Q: The target is a DUF1127 domain-containing protein from Pseudoruegeria: MAYINTAAHNEFAPLRRAAELLEGFKAKRELRRKYLELYNELDALSDRDLNDIGISRYNIADIARKHVYGA

The starting binder is a nanobody, numbered sequentially along its chain: QVQLQESGGGLVQAGGSLRLSCAVSGSGLLPLGMGWYRQAPGKQREFVASININDNISYRDSVKGRFTISRDNAKNTVYLQMNSLKPEDTAVYYCNAQVYPLGRRGKVYDYWGQGTQVTVSS

All structures and binding changes here are computer predictions rather than laboratory measurements. What does Y100L/L102I do in the binder's CDR3 loop?

A: Computed binding stays about level, so the parent sequence is kept. Leucine cannot make Y100's hydrogen bond to target E41, though it still touches target L42. I102 only grazes target E37 and E41, where L102 rested. The binder shifts, and its L32 gains target L42 and I55, which may offset the losses.

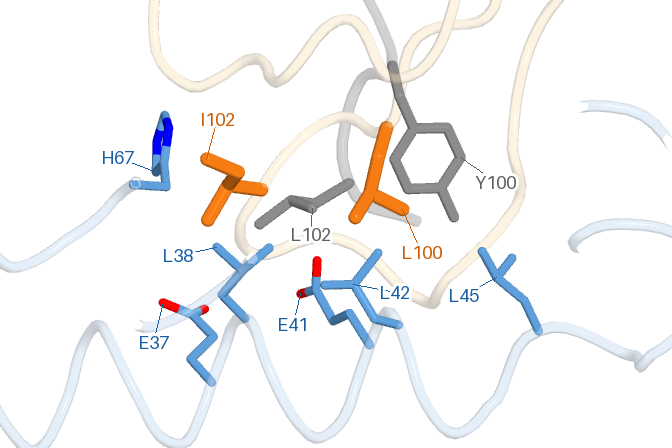
Y100L/L102I near target E37, E41 and L42, with old side chains gray, new ones orange and target residues blue. Here and below, any dashes link polar atoms that lie close in one sampled model; only those that persist from model to model count as bonds in the text.

Q: And Y100L alone?

A: It is predicted to be tolerated, with no gain, and is not adopted. Again the hydrogen bond to target E41 goes while contact with target L42 remains, and binder N52 finds the backbone of target I53 and G54. The tyrosine hydroxyl appears dispensable.

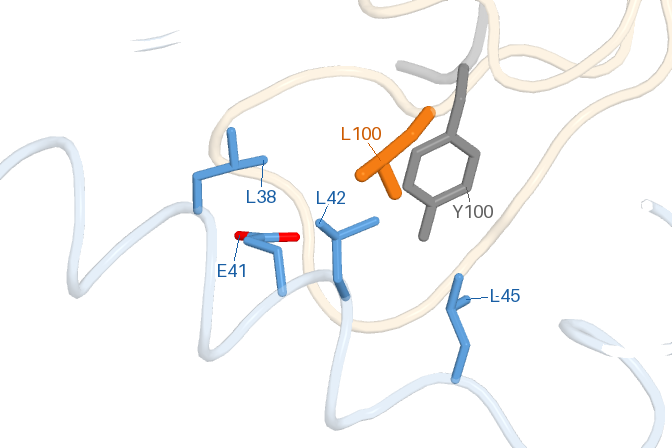
Y100L beside target L38, E41, L42 and L45.

Q: What about L30Y, in CDR1?

A: Computed binding goes down. In the parent sequence, L30 nestles against target L38, L42 and H67. This design cannot be placed reliably, so it is only an inference that tyrosine is too bulky or polar for that patch.

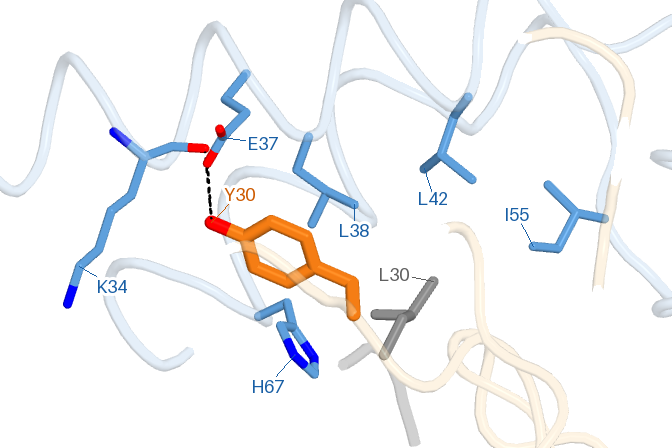
L30Y with target L38, L42 and H67.

Q: How does L32R/L102M fare?

A: It is predicted to be severely damaging. Binder L32 normally touches target I53, and binder L102 meets target E37 and E41, but no dependable complex emerges with the replacements. A charge beside a hydrophobic residue may be costly, although neither change is isolated.

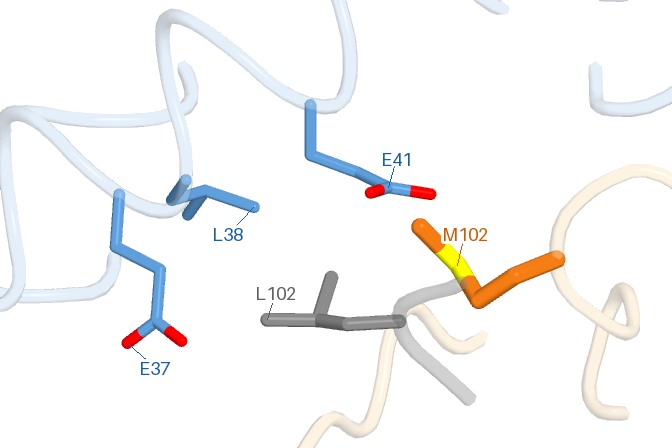
L102M near target E37, L38 and E41, with the variant laid onto the earlier design's pose.

Q: What happens with G33L/N54L, in CDR1 and CDR2?

A: The pair is predicted to boost binding and enters the parent sequence. Binder L33 reaches target I53, where glycine had no steady contact. Binder L54 lies against target I55, N59 and I63, whereas asparagine only brushed the surface. The binder also shifts, letting its N52 hydrogen-bond to the backbone of target I53 and G54. Covering more hydrophobic surface probably helps, but the credit cannot be divided.

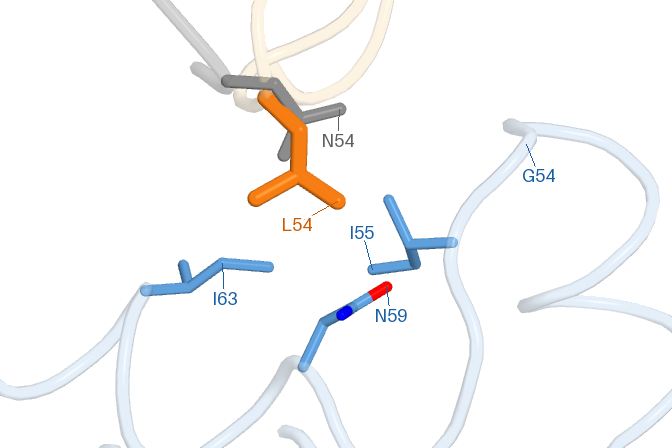
N54L among target G54, I55, N59 and I63.

Q: And R105G, in CDR3?

A: That is computed to be unfavorable, so arginine stays. R105 only skims target A44 and glycine makes no steady contact, which explains little. The cost may come from an accompanying shift, which breaks the hydrogen bonds of binder N52 and separates binder L33 from target I53.

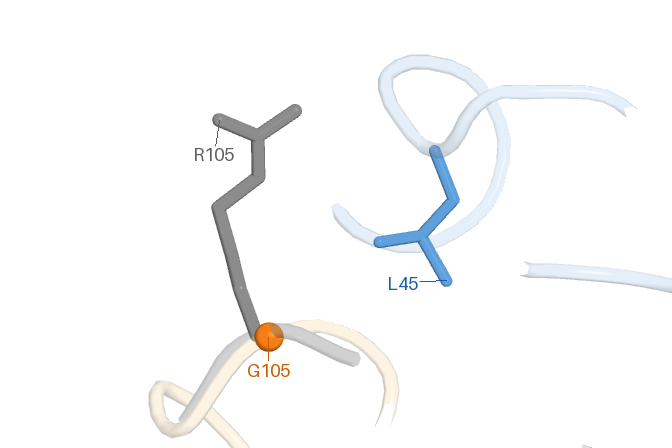
R105G near target L45, with the old binder laid onto the new pose.

Q: What does L102I do by itself?

A: Computed binding goes up, and I102 is carried forward. In the current parent sequence, L102 sits loosely near target L38, E41 and H67, while isoleucine settles against L38 and H67. The two side chains are the same size, so branching nearer the backbone seems to fit this spot better.

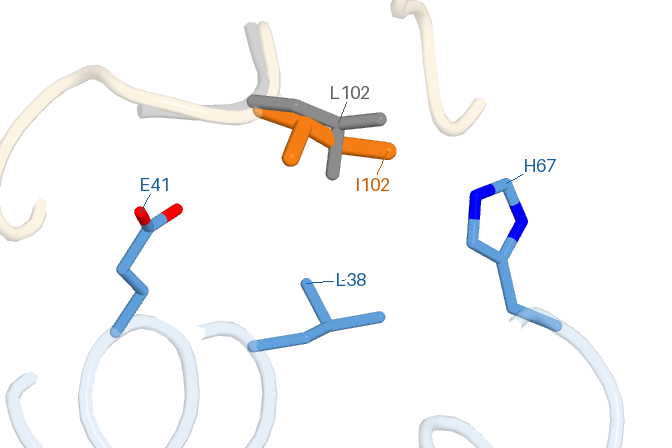
L102I beside target L38, E41 and H67.

Q: How about Q98K/D110S?

A: Predicted binding is essentially unchanged, and the parent sequence stands. Lysine leans on target I53 as glutamine did, plausibly through its hydrocarbon stem. Binder position 110 makes no lasting contact with either side chain.

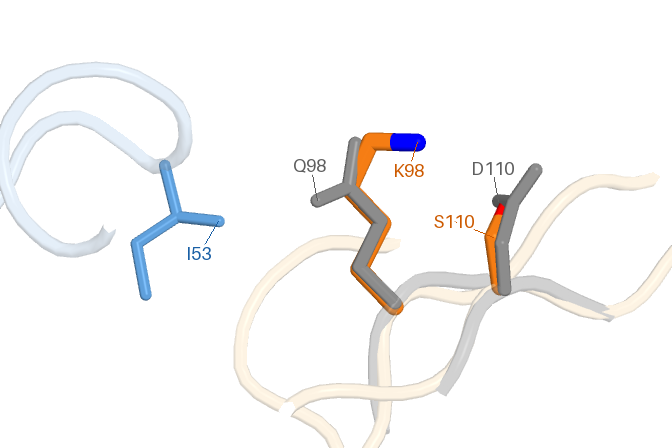
Q98K/D110S with target I53.

Q: What comes of L30M/L32W?

A: It is predicted to diminish binding sharply. Binder position 30 trades target L42 for L38 and I63, and position 32 leaves target I53 for G54 and I63. The binder moves, losing its L33 contact and N52 hydrogen bonds. Tryptophan may be too large here, though methionine could contribute.

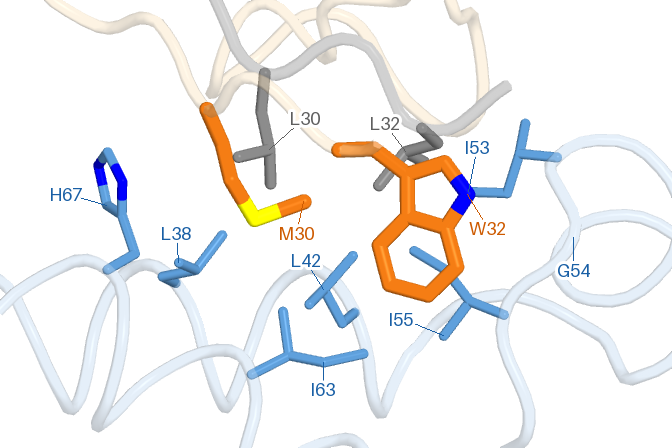
L30M/L32W amid target L38, L42, I53, I55, I63 and H67.

Q: And P101L?

A: This replacement is computed to be unfavorable. Both side chains hardly reach target E41, so direct contact does not explain it. Proline may hold CDR3 in shape: without it the binder shifts, its L30 leaving target L42 and its L33 leaving target I53, despite a new salt bridge from binder D55 to target K66.

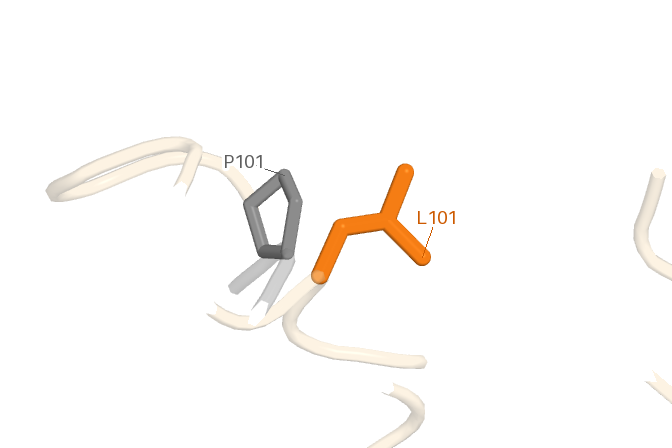
P101L, with no target residue near enough to draw.

Q: What is the result of L54V/I102N/R104N/G106W?

A: Computed binding drops steeply, and the design has no trustworthy placement. Valine shortens the side chain covering target I55, N59 and I63, and asparagine puts a polar group where isoleucine met target L38 and H67. Either could hurt, as could the changes at binder R104 and G106, which had only faint contacts.

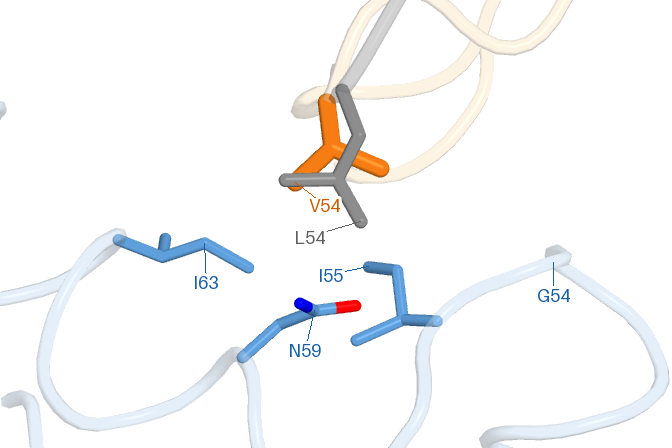
L54V near target G54, I55, N59 and I63.

Q: And L29I/Q98K/Y100L/R105G?

A: The combination is predicted to be advantageous and becomes the parent sequence. L100 gives up tyrosine's hydrogen bond to target E41, but the backbones of binder R104 and G105 now bond to that glutamate. Binder L32 gains target L42 and binder V108 gains target I53, while binder I29 and K98 make only glancing contact. Glycine may let the loop wrap around the glutamate, yet R105G alone was unfavorable earlier, so any benefit seems to depend on the surrounding sequence.

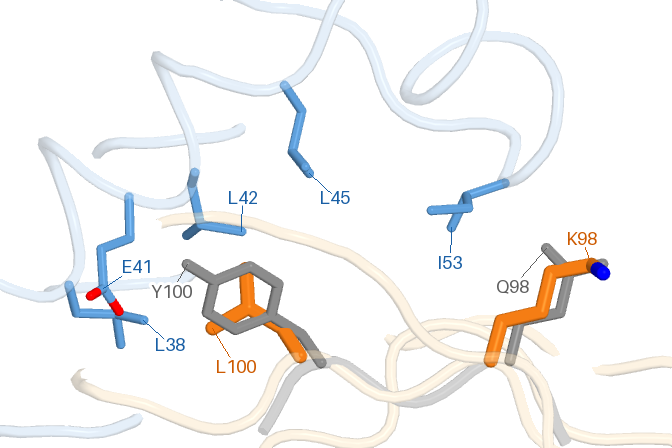
Y100L and Q98K with target E41, L42, L45 and I53.

Q: Where does L54V/K98L/L100Y/G106L lead?

A: It is predicted to diminish binding. Tyrosine recovers its hydrogen bond to target E41, but binder R104 loses its own. The shorter V54 no longer reaches target I55, and neither new leucine finds a firm contact. These losses may add up, with no single replacement clearly responsible.

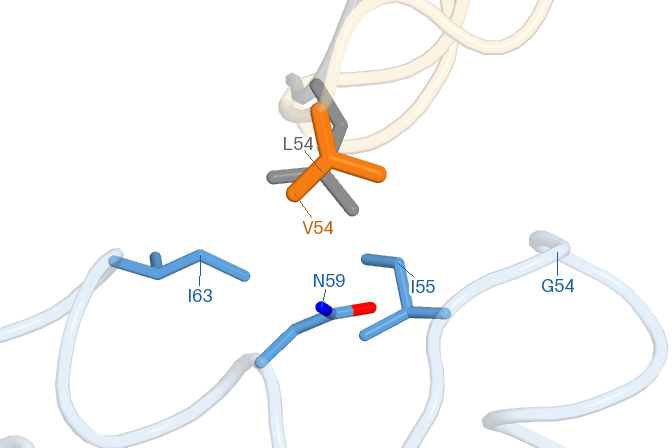
L54V alongside target I55, N59 and I63.

Q: What about L30F/N52D/L54I/I102V?

A: This design is computed to be strongly unfavorable. Binder D52 lacks asparagine's hydrogen bonds to the target backbone, perhaps because aspartate's side chain cannot donate them. In a shifted complex, binder F30 and V102 both leave target H67, and binder I54 slides from target I55 and N59 toward K66 and H67.

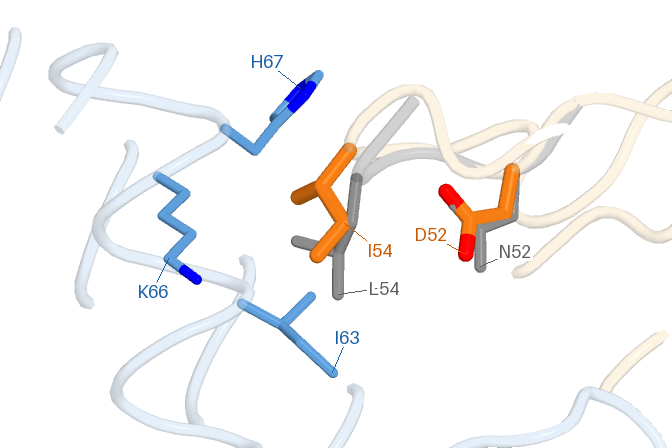
L54I and N52D near target I63, K66 and H67, with the old binder laid onto the new pose.

Q: How does I53L/L54F/R104T/G106A compare?

A: Computed binding falls a long way. Binder positions 53 and 54 keep their partners, and A106 gains contact with target E41. However, T104 loses the backbone hydrogen bond to that glutamate, binder L32 loses target L42, and binder V108 loses target I53. These modest changes do not fully explain so large a drop.

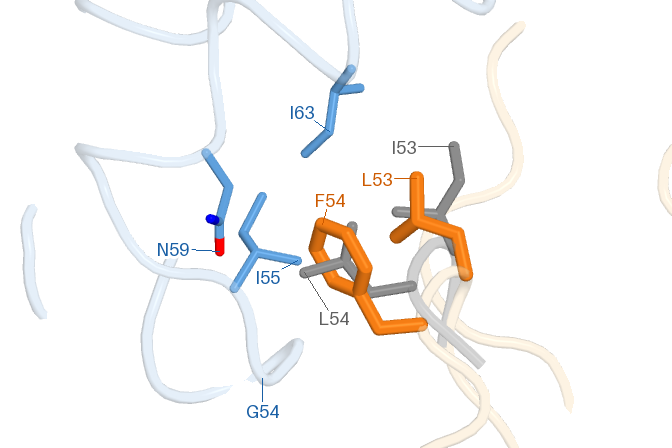
L54F and I53L beside target G54, I55, N59 and I63.

Q: What does L32P/L33F/N56Y/L100I do?

A: It is predicted to be very damaging, leaving the binder's position uncertain. The three replaced leucines covered target E41, L42 and I53, while binder N56 was peripheral. Proline might distort CDR1, and the other new shapes might fit that surface poorly.

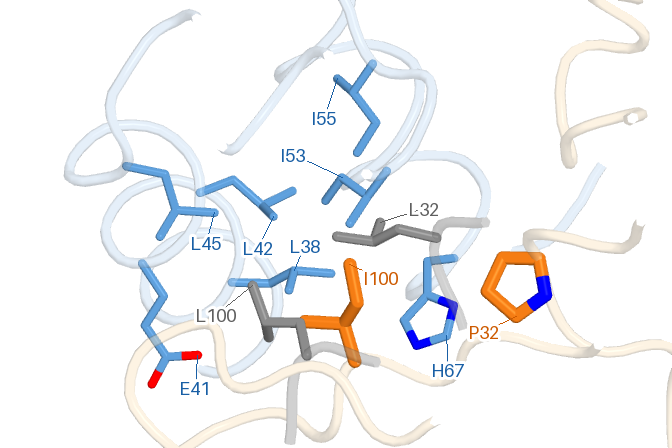
L100I and L32P among target E41, L42, I53 and I55.

Q: And L32P/G103F/G106Q/V108T?

A: Computed binding goes down sharply, and no reliable arrangement emerges. In the parent sequence, L32 and V108 cover target L42, L45 and I53, and G103's backbone bonds to target E41. Losing hydrophobic cover and two flexible glycines could disturb both regions, but the effects cannot be separated.

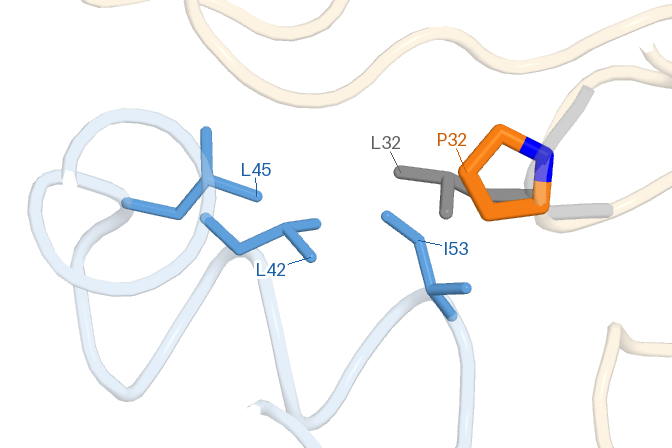
L32P near target L42, L45 and I53, with the variant laid onto the earlier design's pose.

Q: Which design comes out best overall?

A: The one carrying L29I/G33L/N54L/Q98K/Y100L/L102I/R105G, with a confidently modelled interface and predicted binding far above the start: QVQLQESGGGLVQAGGSLRLSCAVSGSGILPLLMGWYRQAPGKQREFVASINILDNISYRDSVKGRFTISRDNAKNTVYLQMNSLKPEDTAVYYCNAKVLPIGRGGKVYDYWGQGTQVTVSS

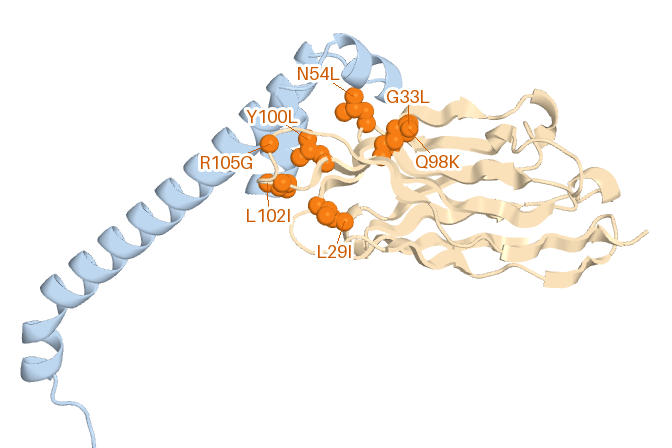
The whole final complex, with the target pale blue, the binder pale orange and side chains that differ from the start as orange spheres.

Q: So what does this target want from a binder?

A: The predictions favor medium-sized aliphatic side chains over its hydrophobic surface. Binder L30 and I102 share target L38 and H67. Binder L32, L33, L100 and V108 together cover target L42, L45 and I53. In CDR2, binder I53 and L54 meet target I63, with the leucine also reaching target I55 and N59.

They also favor two polar anchors: binder N52 bonding to the backbone of target I53 and G54, and the binder backbone at 103 to 105 bonding to target E41. Keeping P101 and the CDR3 glycines probably supports that loop, though G105 is favored only in combination.

The predictions argue against tyrosine at binder position 30 and leucine at 101. More tentatively, since these changes come only in groups, they disfavor arginine, tryptophan or proline at 32, aspartate at 52, departures from leucine at 54, and polar side chains at 102 or 108.